Reshaping a nanobody against a colicin D immunity domain

The starting design was a nanobody of 116 residues, modelled against a colicin D immunity protein domain-containing protein from Sphingobacterium. All structures and binding outcomes here were computed, and none was measured. Numbering runs sequentially along each chain, without an antibody scheme.

Target sequence: MTKGSTNTENTNFQKYLDLIRGFLSKEITSSVFETRFLQLRREDSQWMKSFSDHKGYRILDTLFLDVDEYVPDELYDLRDQFNINESELRKRLSAHLILLEQILL

Starting nanobody: EVQLVESGGGLVQAGGSLRLSCAASGSLSNIKYMGWYRQAPGKQRVVVASITSGGIIFYSNSVKGRFTISRDNAKNTVYLQMNSLKPEDTAVYYCWLKKRGYPPYWGQGTQVTVSS

This is the structural model for those sequences.
Amino acid sequence: MTKGSTNTENTNFQKYLDLIRGFLSKEITSSVFETRFLQLRREDSQWMKSFSDHKGYRILDTLFLDVDEYVPDELYDLRDQFNINESELRKRLSAHLILLEQILL
Amino acid sequence: EVQLVESGGGLVQAGGSLRLSCAASGSLSNIKYMGWYRQAPGKQRVVVASITSGGIIFYSNSVKGRFTISRDNAKNTVYLQMNSLKPEDTAVYYCWLKKRGYPPYWGQGTQVTVSS
Repeated sequence: MTKGSTNTENTNFQKYLDLIRGFLSKEITSSVFETRFLQLRREDSQWMKSFSDHKGYRILDTLFLDVDEYVPDELYDLRDQFNINESELRKRLSAHLILLEQILL
Repeated sequence: EVQLVESGGGLVQAGGSLRLSCAASGSLSNIKYMGWYRQAPGKQRVVVASITSGGIIFYSNSVKGRFTISRDNAKNTVYLQMNSLKPEDTAVYYCWLKKRGYPPYWGQGTQVTVSS
């Protein structure tokens, strides 16, 4: 997709986008999305190379930090200003999905 | 990785008490939360109680005043004291742990059955 990227990096990039699409389309719940998205990051052995080679990965890195701060509404506490709830997570993912889709093109 | 081992479940009559324990082992740096979820038959898994690394405690409304969560930081063990048990409390109880950068970890679950 982008210059300098390997097929593995582009295939992994597509996997992240598929999870985001599934969550935003409500095919999967926020709990399933959180688990699969963070697990995919943990299992991505090419992350450091992809982060340097593939510009979409810098956007993904920001989103991983957001997902890592997500909590379900029951645990969301306004006194903890660092947590984000499902509504905020959806806003951030929607805003960045447009940019991520353009990188595929 | 992280392993979570629950114990203390069982069968009890309504009004009775149980104490659950969950021992965490493995790579335990950067823990944000430990706690308990439960899943009744045919229902979604829902939070029961949690405690942050800083000691902030949450209870679901259905258990407030009856259940007490506590944590032994030195042993990385969380406890759930369950008093005044009701048939509605019947569920598989899962220990749960969230550490930064990782998906939540879950124990295998322990059955709690409250007979009327």

The binder's CDR3 lay against the target's helical residues E34, T35, L38, Q39 and R42, while its K32, K98 and R100 formed salt bridges with the acidic pair D68 and E69. Binder residues Y33, V47, F58 and W96 covered a neighbouring target patch comprising V71, E74 and L75. This design served as the initial running best.

The first design replaced G with S at position 54 and P with A at position 104. G54, in CDR2, had no steady target contact, while P104, in CDR3, rested on target E34. Under these replacements, the predicted interface became far weaker. No reliable pose emerged. Either change could have disturbed a loop's shape, and their effects could not be separated.

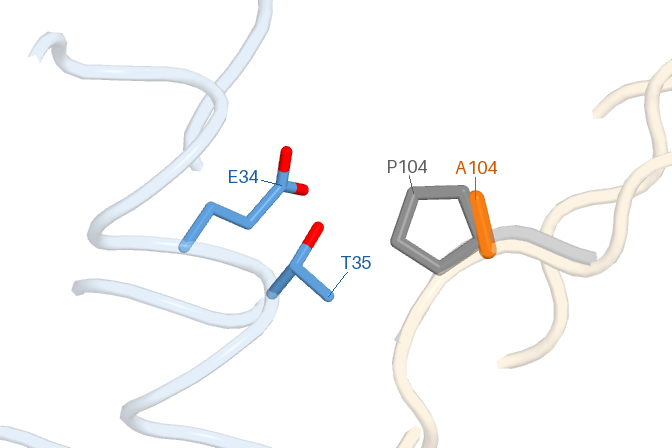
P to A at position 104, overlaid on the earlier pose near target E34 and T35, with the old side chain gray, the new one orange and target residues blue. Each close-up shows one of several predicted models, with close polar atoms joined by dashes; some don't hold up in repeat predictions, and the text doesn't count them.

The next design changed W to K at position 96, where the CDR3 tryptophan lay against target L75. This was a predicted gain for binding, and it became the running best. The lysine made no steady target contact, but binder K32 gained packing on D68 and E69, and Y33 on P72, while V47 left E74 and F58 left L75. Removing the bulky ring may have let the binder settle differently.

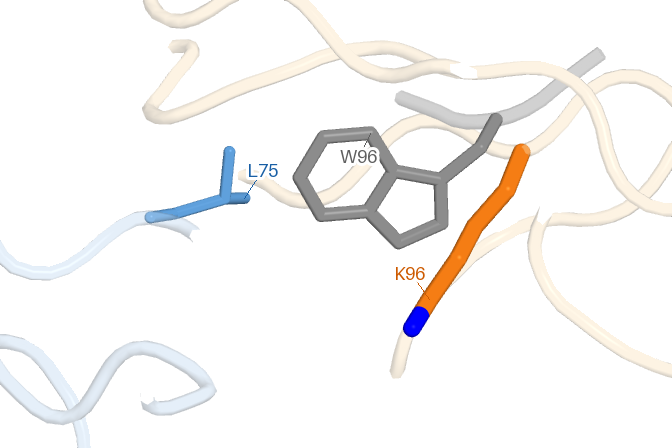
W to K at position 96, beside target L75.

K to F at position 32 was then paired with G to W at position 101. K32, in CDR1, touched target D68 and formed a salt bridge with E69, and the backbone of G101 hydrogen-bonded to D68. The pair yielded a binder expected to grip far less firmly than the running best. It could not be placed with confidence. Lost charge pairing, crowding by the rings, or both could have been responsible.

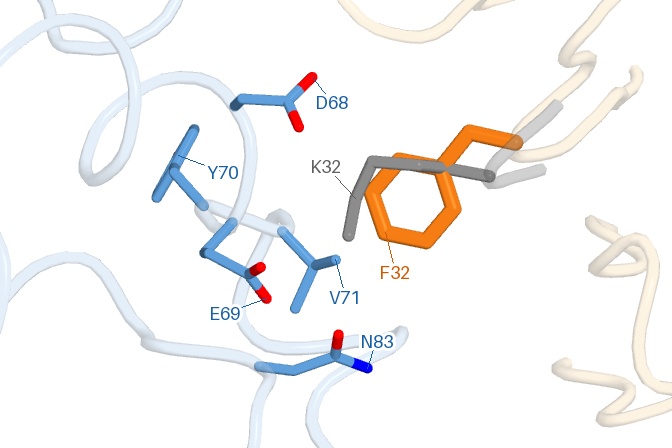
K to F at position 32, near target D68, E69 and Y70.

Another design changed I to T at position 56, a CDR2 site resting on target D77. According to the prediction, the binder was no better or worse at holding the target, and the running best was retained. The smaller threonine only grazed D77, suggesting that this contact had contributed little.

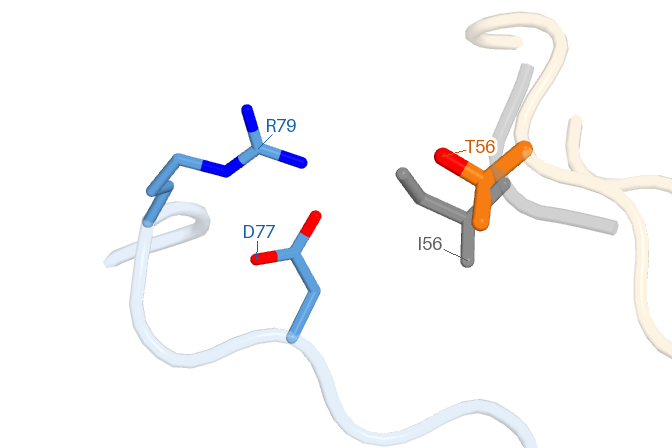
I to T at position 56, near target D77 and R79.

P to A replacements at positions 103 and 104 came next. P103 nestled against target T35, L38 and Q39, and P104 against E34. Against the running best, this was predicted to be a far poorer binder. Its pose was uncertain. Proline restricts the backbone, so the pair may have held CDR3 in a shape that fitted the helix.

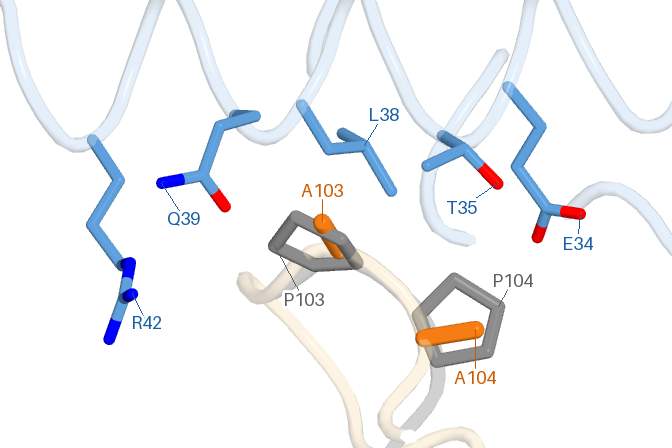
P to A at positions 103 and 104, near target E34, T35, L38 and Q39.

Y to K at position 102 removed a CDR3 ring that lay against target R42. Under this replacement, the modelled interface became much weaker. No dependable pose was found. An aromatic face can pack against arginine, whereas lysine would probably bring a repelling charge.

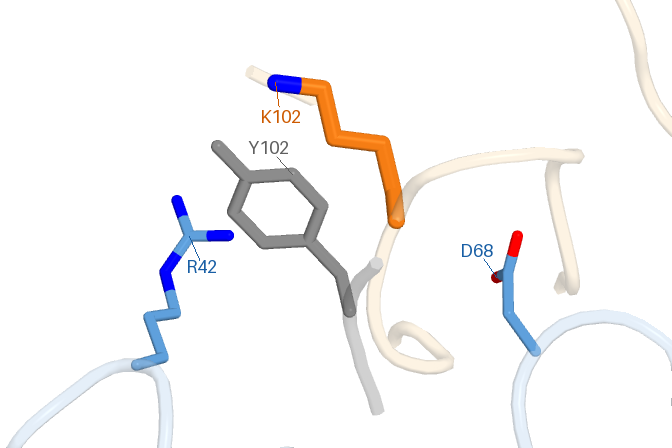
Y to K at position 102, near target R42 and D68.

The following design combined K to L at position 32 with Y to Q at position 102, residues that had met the target's acidic pair and R42, respectively. The calculation indicated a large loss for binding. The binder had no convincing placement. Both a charge and a ring were gone, so neither replacement could be singled out.

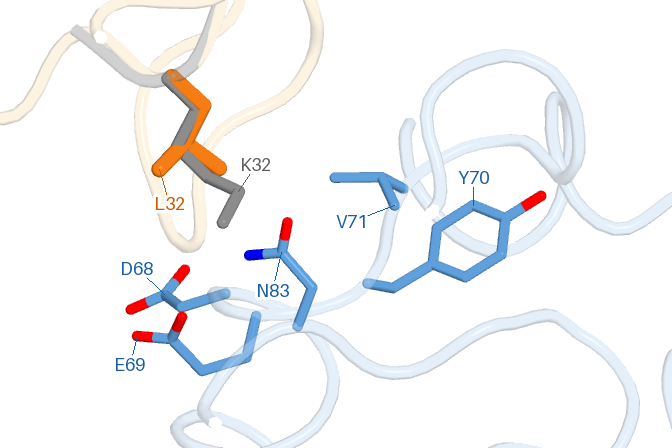
K to L at position 32, overlaid on the earlier pose near target D68 and E69.

G to Y at position 101 was next joined by Y to T at position 102. The original residues supplied a backbone hydrogen bond to target D68 and packing on R42. This yielded a binder predicted to grip far less firmly. Its position was unresolved. A ring one place earlier apparently could not stand in for Y102, although it may also have done harm of its own.

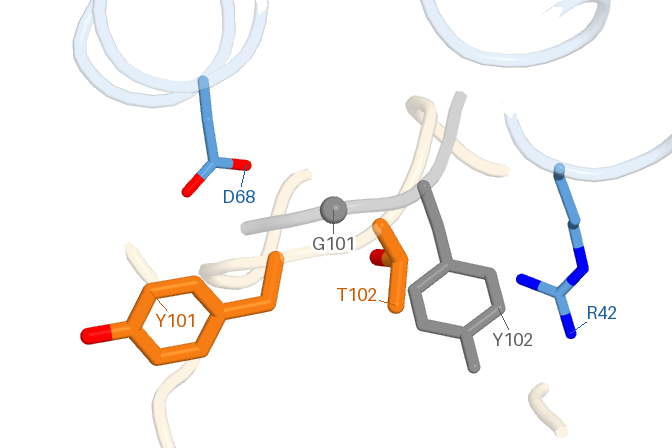
G to Y at position 101 and Y to T at position 102, near target R42 and D68.

P to S at position 103 altered only the proline resting on target T35, L38 and Q39. According to the prediction, the binder became far worse at holding the target. Serine touched T35 and made hydrogen bonds with T35 and Q39, but no longer packed on L38, and binder K32, K98 and R100 each lost a packing contact. Polar bonds seemed a poor substitute for proline's shape and rigidity.

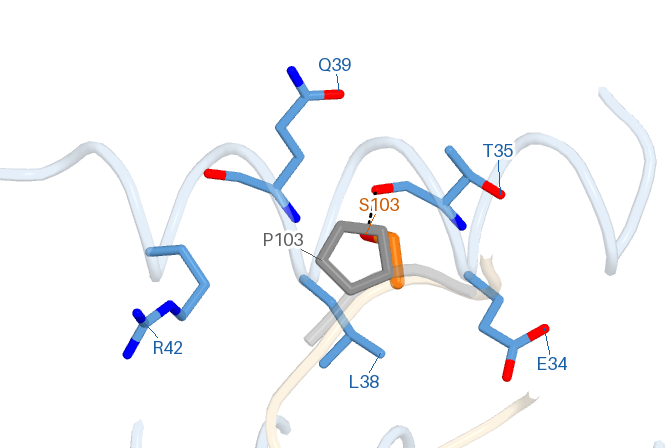
P to S at position 103, near target T35, L38 and Q39.

T to K at position 52 changed a CDR2 residue lying against target L75. Against the running best, the replacement was predicted to leave a poorer binder. Lysine formed a salt bridge with D80 and hydrogen bonds to N83 and the L75 backbone. However, binder K32 lost its packing on D68 and E69, and Y33 on V71. The longer side chain may have gained its partners by displacing the binder.

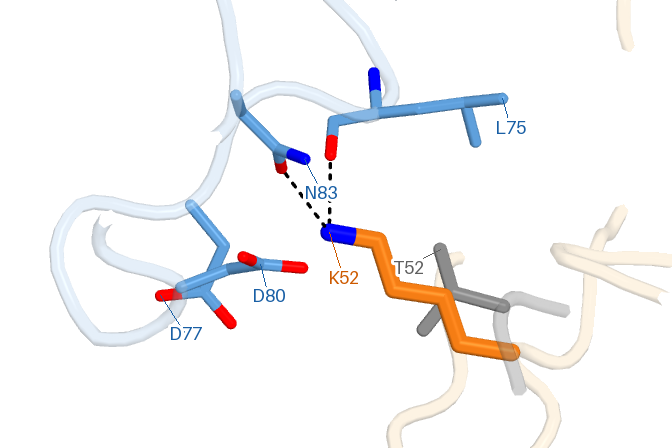
T to K at position 52, near target L75, D80 and N83.

I to T at position 56 was then combined with G to Q at position 101. The isoleucine touched target D77, and the glycine backbone bonded to D68. Under these replacements, the predicted interface became stronger, and both entered the running best. Q101 kept the backbone bond and reached target F64, while T56 again only brushed D77. Binder R100 gained a salt bridge with D68, and K32 exchanged its acidic contacts for a hydrogen bond to the Y70 backbone. Since T56 alone had been neutral, glutamine was the likelier source of the gain.

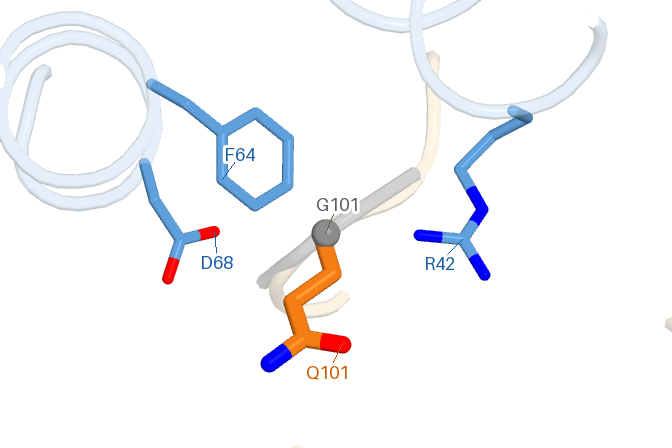
G to Q at position 101, near target R42, F64 and D68.

F to H at position 58 altered the CDR2 ring resting on target E74. This was computed to be a loss for binding. Histidine still packed there and added a hydrogen bond to the E74 backbone, so the contacts did not explain the decline.

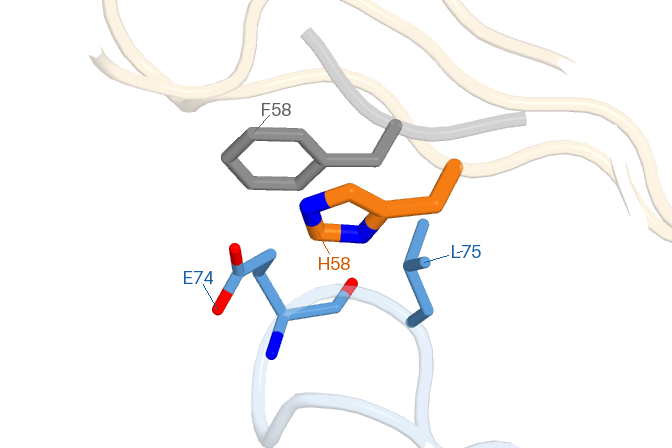
F to H at position 58, near target E74 and L75.

P to N at position 103 revisited the contact with target T35, L38 and Q39. It yielded a binder expected to grip much less firmly than the running best. No trustworthy pose remained. Like serine, asparagine is polar and lacks proline's ring, which again suggested a need for rigid, nonpolar packing.

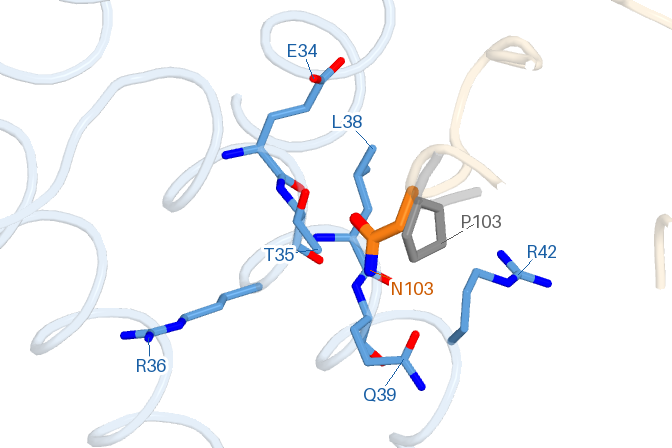
P to N at position 103, overlaid on the earlier pose near target T35, L38 and Q39.

The next design paired F to Y at position 58 with P to Y at position 104. F58 touched target E74, and P104 by now rested on T35. According to the prediction, the binder became much worse at holding the target. It lacked a reliable pose. Replacing proline was the more drastic chemical change, but the added hydroxyl at position 58 could not be cleared of blame.

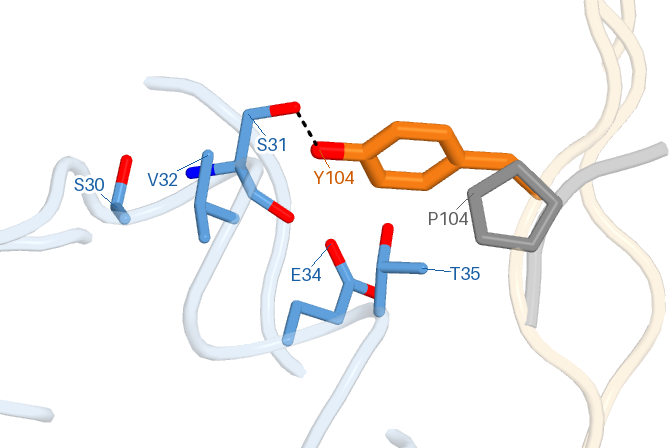
P to Y at position 104, near target S31, E34 and T35.

K to M at position 98 changed a CDR3 lysine that now packed on target E34 without a salt bridge. Against the running best, it was predicted to leave a far better binder, and it was carried forward. Methionine kept that packing, while binder K32 gained a salt bridge with E34, a hydrogen bond to the V67 backbone and packing on D68. Some contacts lapsed, including R100 with D68 and Q101 with F64. A neutral side chain may have spared the cost of burying a charge and let K32 approach E34.

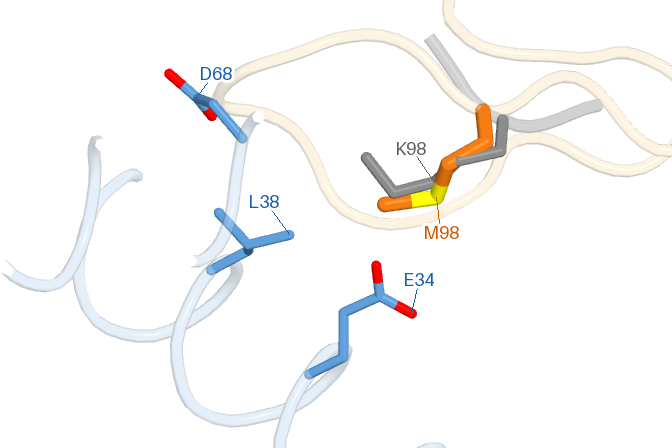
K to M at position 98, near target E34, L38 and D68.

K to D at position 32 changed the residue that paired with target E34, bonded to the backbones of V67, D68 and Y70, and touched F82. Under this replacement, the modelled interface became far weaker. No confident placement survived. Aspartate probably faced repulsion here and could not donate lysine's hydrogen bonds.

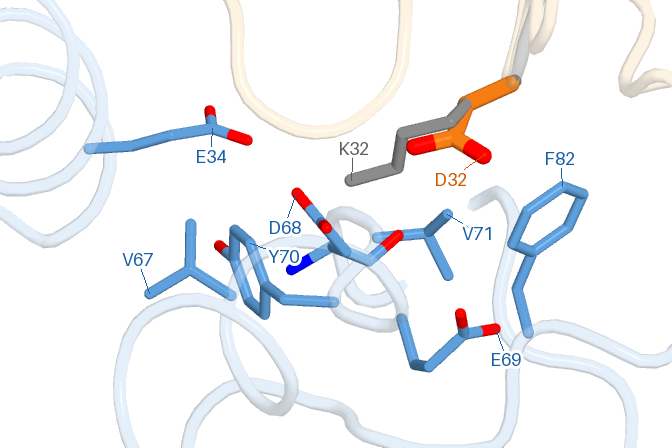
K to D at position 32, overlaid on the earlier pose near target E34, V67, D68 and Y70.

The best design overall carried I to T at position 56, W to K at position 96, K to M at position 98 and G to Q at position 101. It had a confidently modelled interface and was predicted to bind far better than the start.

Final nanobody: EVQLVESGGGLVQAGGSLRLSCAASGSLSNIKYMGWYRQAPGKQRVVVASITSGGTIFYSNSVKGRFTISRDNAKNTVYLQMNSLKPEDTAVYYCKLMKRQYPPYWGQGTQVTVSS

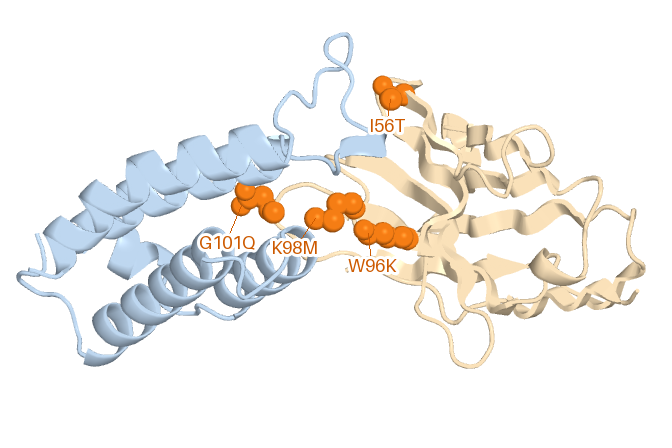
The final complex, with the target pale blue, the binder pale orange and side chains that differ from the start as orange spheres.

For this target, the predictions favored lysine at binder position 32, facing E34 and the backbone around D68, with neutral methionine at 98. Along the helix they favored glutamine at 101, tyrosine at 102 against R42 and proline at 103 against L38 and Q39. Proline at 104 also seemed worth keeping, though it was never replaced alone. Near target E74 and L75, they preferred phenylalanine to histidine at 58, threonine to lysine at 52 and lysine to tryptophan at 96, while 56 accepted isoleucine or threonine. The changes to avoid were a negative charge at 32, a positive charge at 102, polar substitutes at 103, and new polar bonds gained at the expense of existing packing.